Interface changes in a minibinder against a Bacteroidota histidine phosphatase family protein

The target was a histidine phosphatase family protein from a Bacteroidota bacterium.

Target sequence: MKLLHIVRHGKSSWDYPGIDDLDRPLIDKGIKNVIATGNYLLENYGQPDIIISSPAIRALHTAMLLARTCSVPYGKIIIDERIYESYSSTIIEAVEEMPALYQSLVVVGHNPMLTEFCNLFLPDYLENLPTAGLATLTFDIKDWNIVNQQPVASKVFFPRKE

Starting binder: SLASYEERREEFNEFMEEIDDQILEEFKEGKNDGEDSEDVIKELREILRQMRKKFRKYNKDQKEFFKEIKEEQ

Modelled complex:
């Protein structure tokens, strides 16, 4: 069984004039919601093996919070540049490159690409994956070739209503 | 070697825990005055950029290390 966890970064600030979009930080509420998502993830699915993050600070800090919450070493966080300002198909490529020995992956990224990605696999249409929202896809596969695969289970978790 | 990999991983994790603690401290300073000052913004940005730079370097070094081990086996 392969577990693919899709997480949208926590709520971030718009209140820092002149800051690059790549450097926009999480706000305190965003931090709390990511921790709640991490607790839910650990309790229901166990420890992830790898966390793939976009280079945006809000995504990377989300990945660090998930790692700390789930007791994943920070060294298991991988920045993949394709997760920032890209298409849902580049998320598939990033996932497919992962070693078959890994059973549980987290991808931390951005909308609309994450919501679009989830809708490739979810049985019911997802209008919006909220900040810190989690979609878990369970595949009965031996490697990370997920193209044209149907999950055997799926679950969406929202740390709070948006 | 495996021992060298484990040592580098431990060092990286310790460094990143210090960075995470610094980020939290900057948020506490910003919340205490109720306003975002230019100094708080500058400190946070520096910490966050250091974080990303360190992850990028670590990811690159680990990728090359595993590639070398895989080729040796």
């Amino acid at each position: 069984m392969k577990l693919l966890h899709i997480v949208r970064h926590g709520k971030s600030s718009w209140d820092y004039p002149g800051i690059d979009d790549l450097d926009r930080p999480l706000i305190d509420k965003g931090i709390k919601n990511v921790i709640a998502t991490g607790n839910y993830l650990l309790e229901n699915y166990g420890q992830p093996d790898i966390i793939i993050s976009s280079p945006a600070i809000r995504a990377l800090h989300t990945a660090m919070l998930l790692a700390r919450t789930c007791s994943v070493p920070y060294g298991k966080i991988i920045i993949d540049e394709r997760i920032y300002e890209s298409y849902s198909s580049t998320i598939i490529e990033a996932v497919e490159e992962m070693p078959a020995l890994y059973q549980s992956l987290v991808v931390v990224g951005h909308n609309p690409m994450l919501t679009e990605f989830c809708n490739l696999f979810l049985p019911d249409y997802l209008e919006n994956l909220p900040t810190a929202g989690l979609a878990t896809l369970t595949f009965d596969i031996k490697d990370w070739n997920i193209v044209n695969q149907q999950p055997v289970a799926s679950k969406v978790f929202f740390p709070r209503k948006e | 070697s495996l021992a060298s990999y484990e040592e580098r991983r431990e060092e990286f994790n310790e460094f990143m825990e210090e960075i995470d603690d610094q980020i939290l401290e900057e948020f506490k300073e910003g919340k205490n005055d109720g306003e975002d000052s230019e100094d708080v913004i500058k400190e946070l940005r520096e910490i966050l950029r250091q974080m990303r730079k360190k992850f990028r370097k670590y990811n690159k070094d680990q990728k090359e290390f595993f590639k070398e081990i895989k080729e040796e086996q």

All structures and effects on binding described here were computed, and none was measured.

1. Changing binder Leu24 to Asp in helix 1 and Asn59 to Gln in helix 2 gave a predicted gain in binding. Leu24 had made no steady contact, whereas Asp24 formed a salt bridge with target Arg68. Gln59 kept a hydrogen bond to the backbone of target Ile79 but gave up contacts with Ile77 and Ile78. The new charge pair plausibly outweighed those losses. This candidate became the incumbent, the design to beat.

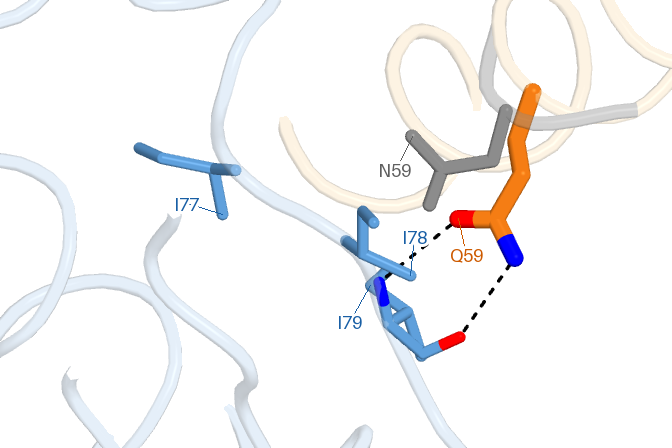
Asn59 to Gln beside target Ile77, Ile78 and Ile79, with the old side chain gray, the new one orange and target residues blue. Each close-up shows one of several predicted models, with close polar atoms joined by dashes; the discussion ignores those that don't recur across predictions.

2. Ile41 to Lys and Leu48 to Tyr, both in helix 2, improved predicted affinity. Lys41 still lay against target Tyr16 and added a hydrogen bond to the Asp15 backbone. Tyr48 kept leucine's packing on target Ile57 and His61, reached Pro25 and hydrogen-bonded to His61. Both sites apparently suited side chains combining a nonpolar body with a polar tip. Both changes were carried forward.

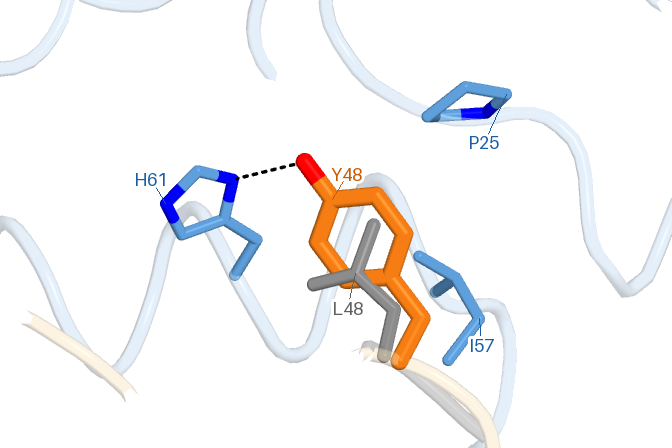
Leu48 to Tyr with target Pro25, Ile57 and His61.

3. With Ile23 to His in helix 1 and Arg56 to Glu in helix 2, the complex was predicted to be looser than the incumbent's. Position 23 touched target His61 either way. Glu56, however, replaced a salt bridge to target Glu81 with two neighbouring negative charges, making repulsion the likelier cause. The incumbent stayed.

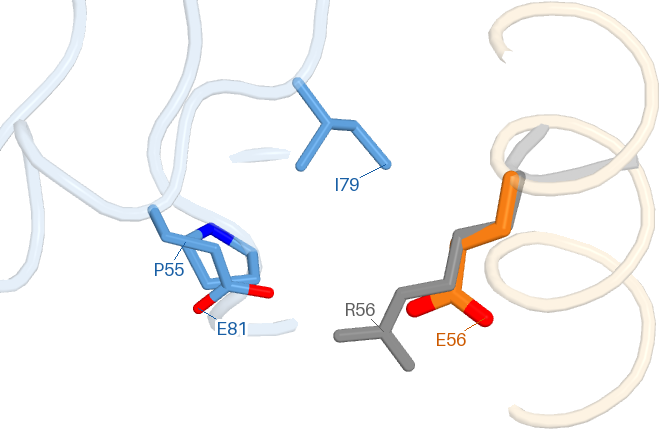
Arg56 to Glu with target Pro55, Ile79 and Glu81.

4. The candidate carrying Asp20 to Trp in helix 1, with Phe55 to Leu and Gln59 to Trp in helix 2, was computed to be far worse and was dropped. Trp20 exchanged a salt bridge to target Arg68 and a hydrogen bond to Tyr74 for packing on His61 and Met64. Leu55 lost target Met64 and Ile77, and Trp59 leaned on Ile79 without bonding to its backbone. The binder also shifted position, perhaps to accommodate the bulky rings.

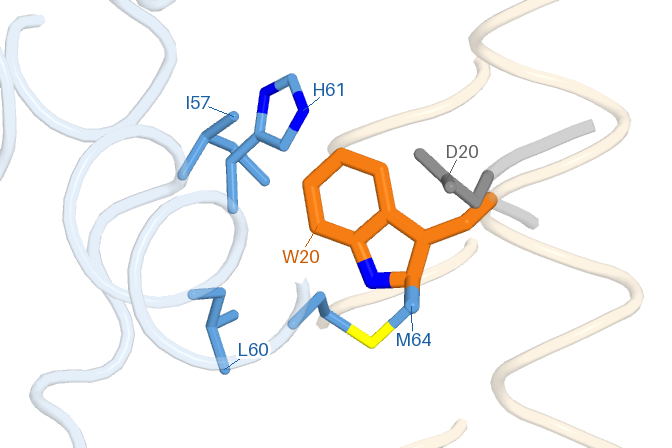
Asp20 to Trp near target Ile57, Leu60, His61 and Met64, with the old binder overlaid on the new pose.

5. Phe27 to Glu in helix 1 and Arg52 to Leu in helix 2 made predicted binding far poorer. Arg52 had bonded to the backbones of target Leu22 and Pro55, paired with Asp23, and packed against Pro55, Ile57 and Leu60. Leucine could make none of those polar links and only grazed the surface. Glu27 largely lost the ring's contact with target Asp28 and Ile31. Either change could have contributed, and neither was kept.

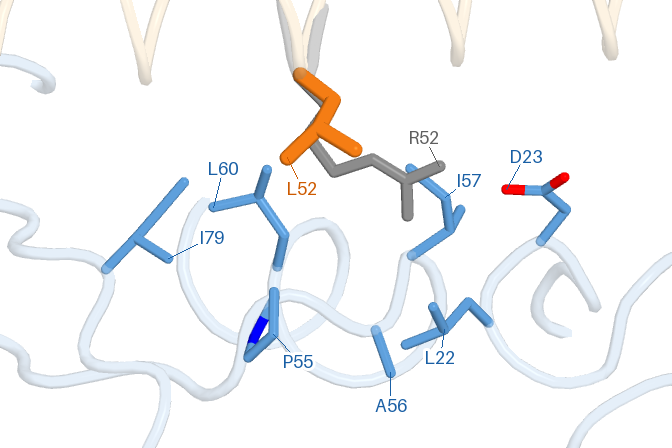
Arg52 to Leu among target Leu22, Asp23, Pro55, Ile57 and Leu60.

6. Swapping Phe27 to Tyr in helix 1, and Arg49 to Tyr and Tyr58 to Phe in helix 2, produced a stronger predicted binder. Tyr27 stayed against target Ile31 and added a hydrogen bond to the Leu26 backbone. Position 49 had no steady contact before or after, and position 58 remained on target Gly75. Binder Gln62 also gained a bond to the Gly75 backbone. The source of the gain was not isolated, and all three changes entered the incumbent.

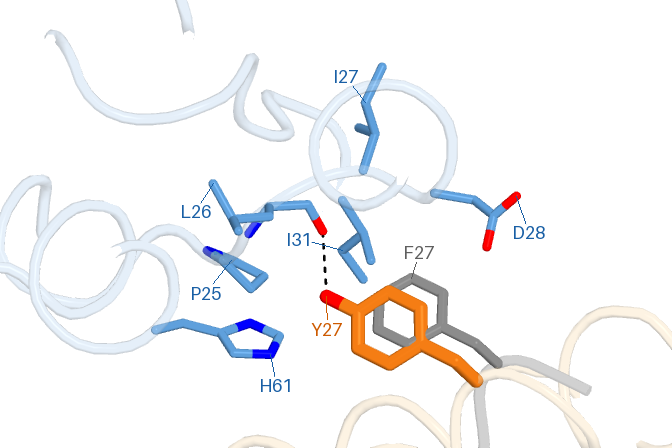
Phe27 to Tyr with target Leu26, Ile27, Asp28 and Ile31.

7. The binding prediction for Arg9 to Tyr and Glu11 to Ala, both in helix 1, was essentially unchanged. Tyr9 kept the contact with target Gly75 and removed a positive charge near Lys76, suggesting that this repulsion had cost little. Position 11 had no steady target contact in either form. The incumbent was retained.

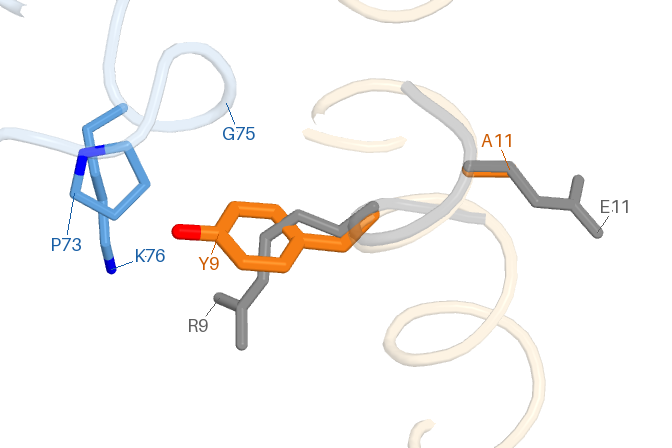
Arg9 to Tyr and Glu11 to Ala, shown with target Pro73, Gly75 and Lys76.

8. Arg9 to Tyr, Asp20 to Leu and, in helix 2, Lys57 to Gln left predicted affinity about as it was. Leu20 gave up polar bonds to target Arg68 and Tyr74 but packed against both and Met64. Binder Asp21 and Glu17 picked up the respective bonds, which may have compensated. Tyr9 touched target Pro73 and Gly75, while position 57 remained without a steady partner. None was adopted.

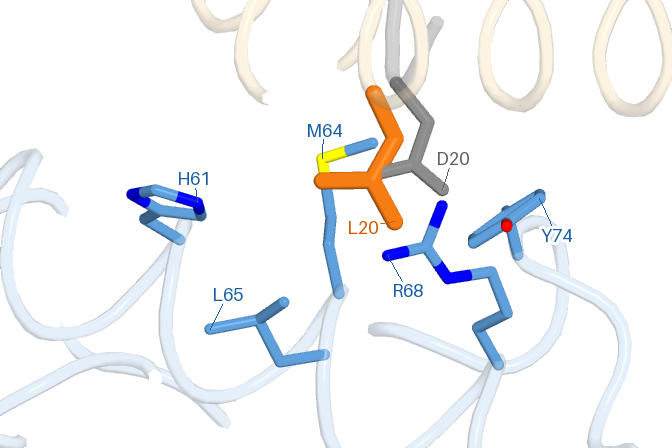
Asp20 to Leu with target Met64, Arg68 and Tyr74.

9. Met51 to Val and Ile69 to Asp, both in helix 2, gave a looser predicted complex. The shorter Val51 reached target Leu60 but no longer Met64, and Asp69 lost isoleucine's packing on target Pro99 and Leu101. Reduced hydrophobic contact at either site could explain the result. The incumbent stayed.

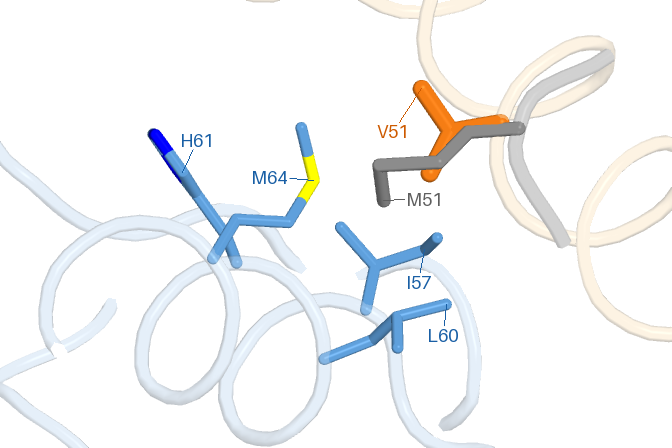
Met51 to Val with target Ile57, Leu60, His61 and Met64.

10. Arg52 to Ile, Phe58 to Tyr and Ile69 to Val, all in helix 2, were computed to be worse than the incumbent and were discarded. Ile52 packed on target Pro55, Ile57, Leu60 and Ile79, but lacked arginine's backbone bonds and salt bridge. Tyr58 still touched target Gly75. Val69, though hydrophobic, seemed too short to hold target Pro99 and Leu101.

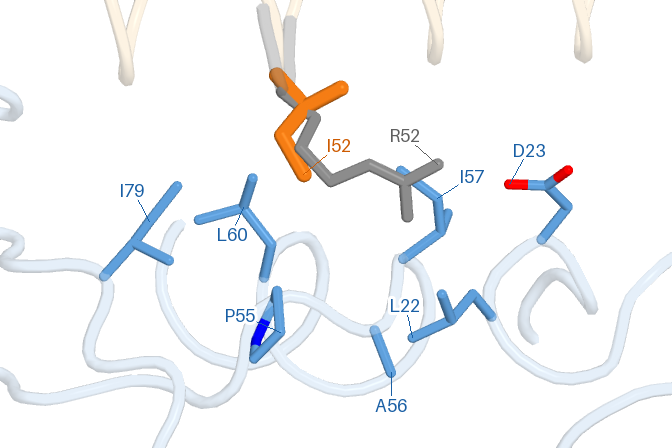
Arg52 to Ile among target Leu22, Asp23, Pro55, Ile57, Leu60 and Ile79.

11. With only Arg9 to Tyr and Asp20 to Leu, predicted binding was comparable to the incumbent's, which remained in place. Tyr9 again touched target Pro73 and Gly75, Leu20 packed on Met64, Arg68 and Tyr74, and binder Glu17 and Asp21 supplied the displaced polar bonds. The match with candidate 8 indicated that Lys57 to Gln had mattered little.

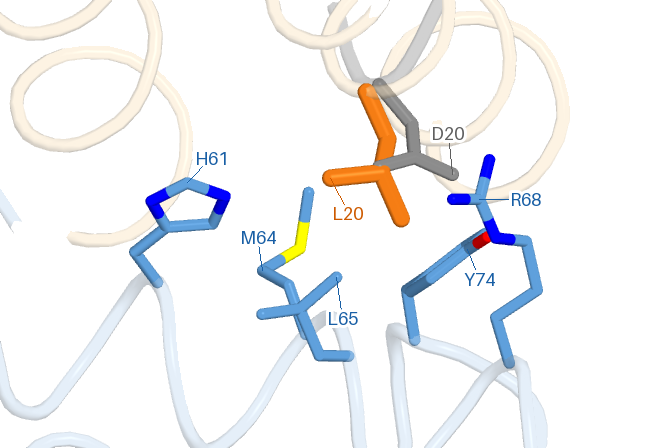
Asp20 to Leu with target His61, Met64, Arg68 and Tyr74.

12. Introducing Arg9 to Tyr and Phe55 to Leu yielded an about equally good predicted binder, which was not adopted. Tyr9 lay against target Gly75 and Lys76. Leu55 held target Leu60 and Ile77 but lost Met64 and Ile79. This hydrophobic patch apparently tolerated a smaller nonpolar side chain, so Leu55 alone was unlikely to explain candidate 4.

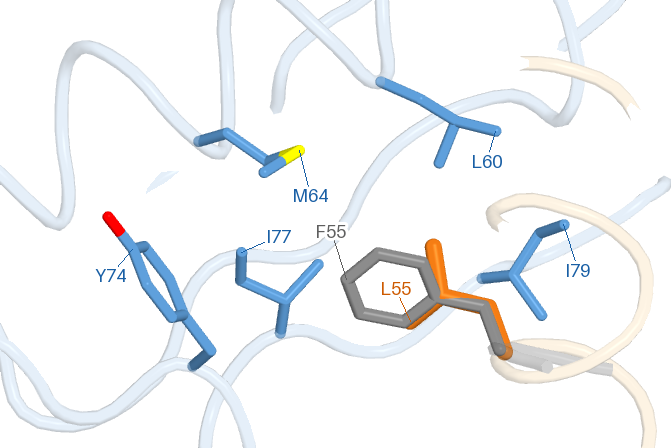
Phe55 to Leu with target Leu60, Met64, Ile77 and Ile79.

13. For Arg9 to Tyr, Phe12 to His and Asp20 to Leu, all in helix 1, the prediction was no appreciable change in binding. Tyr9 stayed on target Gly75, and Leu20 packed as before. His12 only brushed target Tyr74 and Gly75, where phenylalanine had rested. Comparison with candidate 11 suggested that this ring contact was dispensable. The incumbent stood.

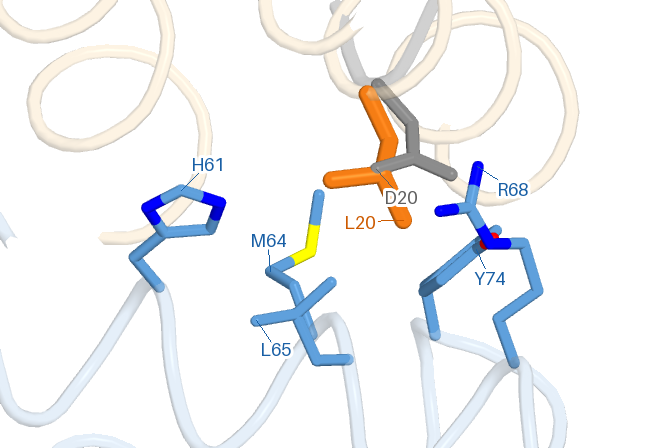
Asp20 to Leu beside target Met64, Leu65, Arg68 and Tyr74.

14. Met51 to Ser and Phe55 to Tyr greatly weakened predicted affinity and were rejected. Ser51 lost target Leu60. Tyr55 lost target Met64, although it bonded to the Tyr74 backbone, and binder Met16 also left Met64. Placing two hydroxyls on a hydrophobic patch while thinning its packing was probably unfavorable.

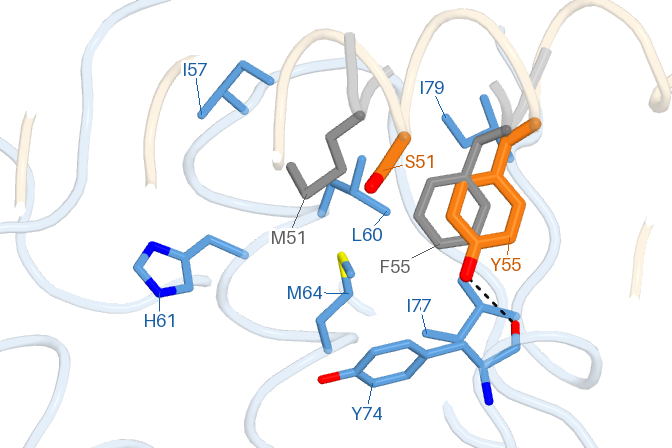
Met51 to Ser and Phe55 to Tyr with target Leu60, Met64, Tyr74, Ile77 and Ile79.

15. The complex bearing Asn13 to Phe and Tyr27 to Trp, both in helix 1, was predicted to be much looser. Phe13 traded a hydrogen bond to the target Gly75 backbone for packing on Tyr74 and Gly75. Trp27 touched target Ile27, Asp28 and Ile31 but lost the bond to Leu26. Binder Gln62 also lost its backbone bonds to target Gly75 and Ile77. Added bulk apparently could not replace these links, and the incumbent stayed.

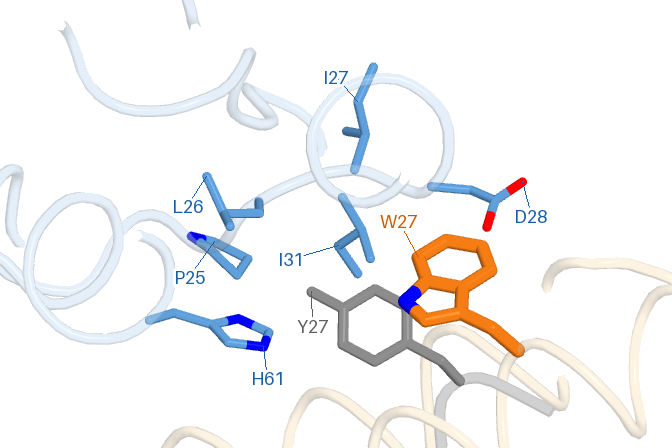
Tyr27 to Trp with target Leu26, Ile27, Asp28 and Ile31.

16. Glu46 to Ala and Arg56 to Tyr, both in helix 2, were computed to be roughly equivalent to the incumbent and were not kept. Position 46 made no steady contact either way. Tyr56 replaced the salt bridge to target Glu81 with a hydrogen bond and packed on Ile79. Together with candidate 3, this suggested that Glu81 accepted a neutral donor more readily than another acid.

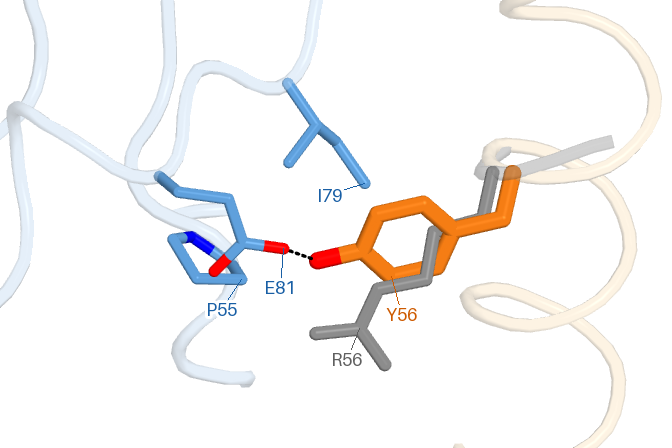
Arg56 to Tyr with target Pro55, Ile79 and Glu81.

17. With Arg52 to Asp and Phe55 to Leu, predicted binding was far poorer. Asp52 lost arginine's polar network and made only glancing contacts, while Leu55 retained target Leu60 and Ile79. Since Leu55 had been tolerated in candidate 12, the short, acidic Asp52 was the probable cause. The incumbent was retained.

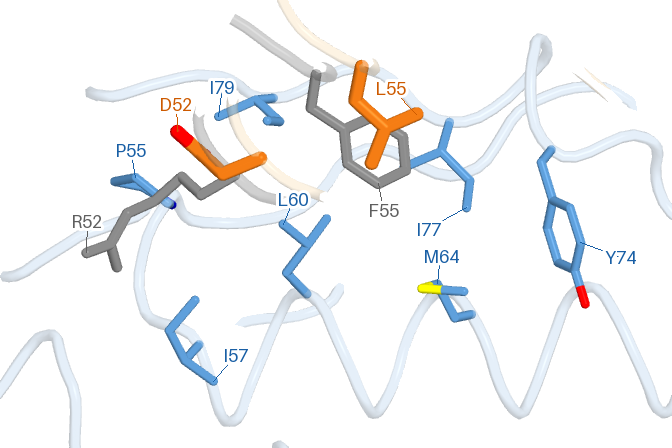
Arg52 to Asp and Phe55 to Leu with target Pro55, Ile57, Leu60, Met64 and Ile79.

18. Substituting Tyr27 to Phe and Gln59 to Glu left the binder about as strong in the prediction. Phe27 lost the bond to target Leu26 but packed on Ile27, Asp28 and Ile31. Glu59 lost the bond to target Ile79 and scarcely reached it. Neither hydrogen bond therefore appeared essential, though the incumbent kept both.

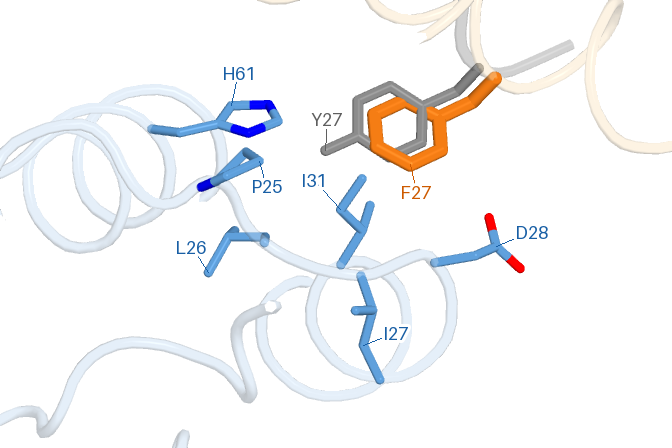
Tyr27 to Phe with target Leu26, Ile27, Asp28 and Ile31.

19. Phe12 to Trp and Asp24 to Gln, both in helix 1, gave a large predicted loss of binding. Trp12 left target Tyr74, stayed on Gly75 and bonded to the Ile77 backbone. Neutral Gln24 lost the salt bridge to target Arg68. That loss fitted the gain in candidate 1, although the larger ring could also have contributed. Neither change was kept.

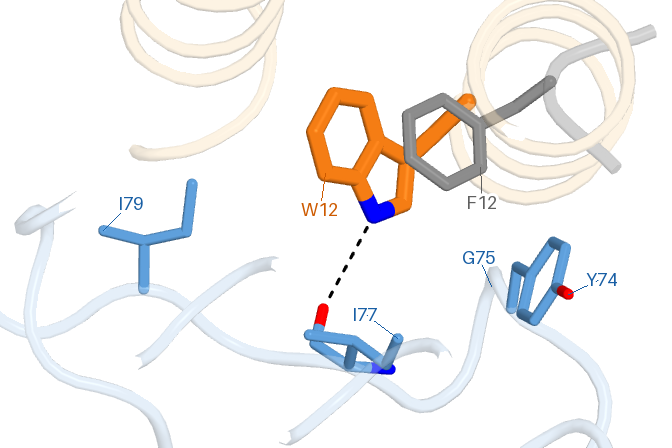
Phe12 to Trp with target Tyr74, Gly75, Ile77 and Ile79.

Candidate 6 was the best design overall, with a confidently modelled interface and far better predicted binding than the start. It carried Asp24, Tyr27, Lys41, Tyr48, Tyr49, Phe58 and Gln59.

Final binder: SLASYEERREEFNEFMEEIDDQIDEEYKEGKNDGEDSEDVKKELREIYYQMRKKFRKFQKDQKEFFKEIKEEQ

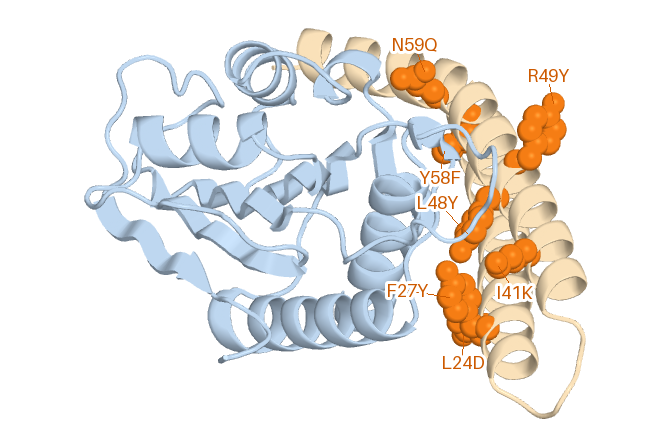
The final complex, with the target pale blue, the binder pale orange and side chains differing from the start as orange spheres.

The predictions favored arginine at binder position 52, bridging target Asp23 and the Leu22 and Pro55 backbones; every candidate replacing it fared worse. They favored hydrophobic cover of target Leu60 and Met64 by Met51 and Phe55, with leucine tolerated at 55, and of target Pro99 and Leu101 by Ile69. Preferred polar partners were Asp24 for target Arg68, Asn13 for Gly75, Lys41 for Asp15, Tyr48 for His61, and arginine or tyrosine at 56 for Glu81. Binder position 27 accepted tyrosine or phenylalanine, and position 20 aspartate or leucine.

Because changes were tested in groups, these assignments remained inferences. The predictions argued against an acid facing target Glu81, shorter side chains at binder positions 51, 52 and 69, and tryptophan at 12, 20, 27 or 59, which appeared only in candidates with much weaker computed binding.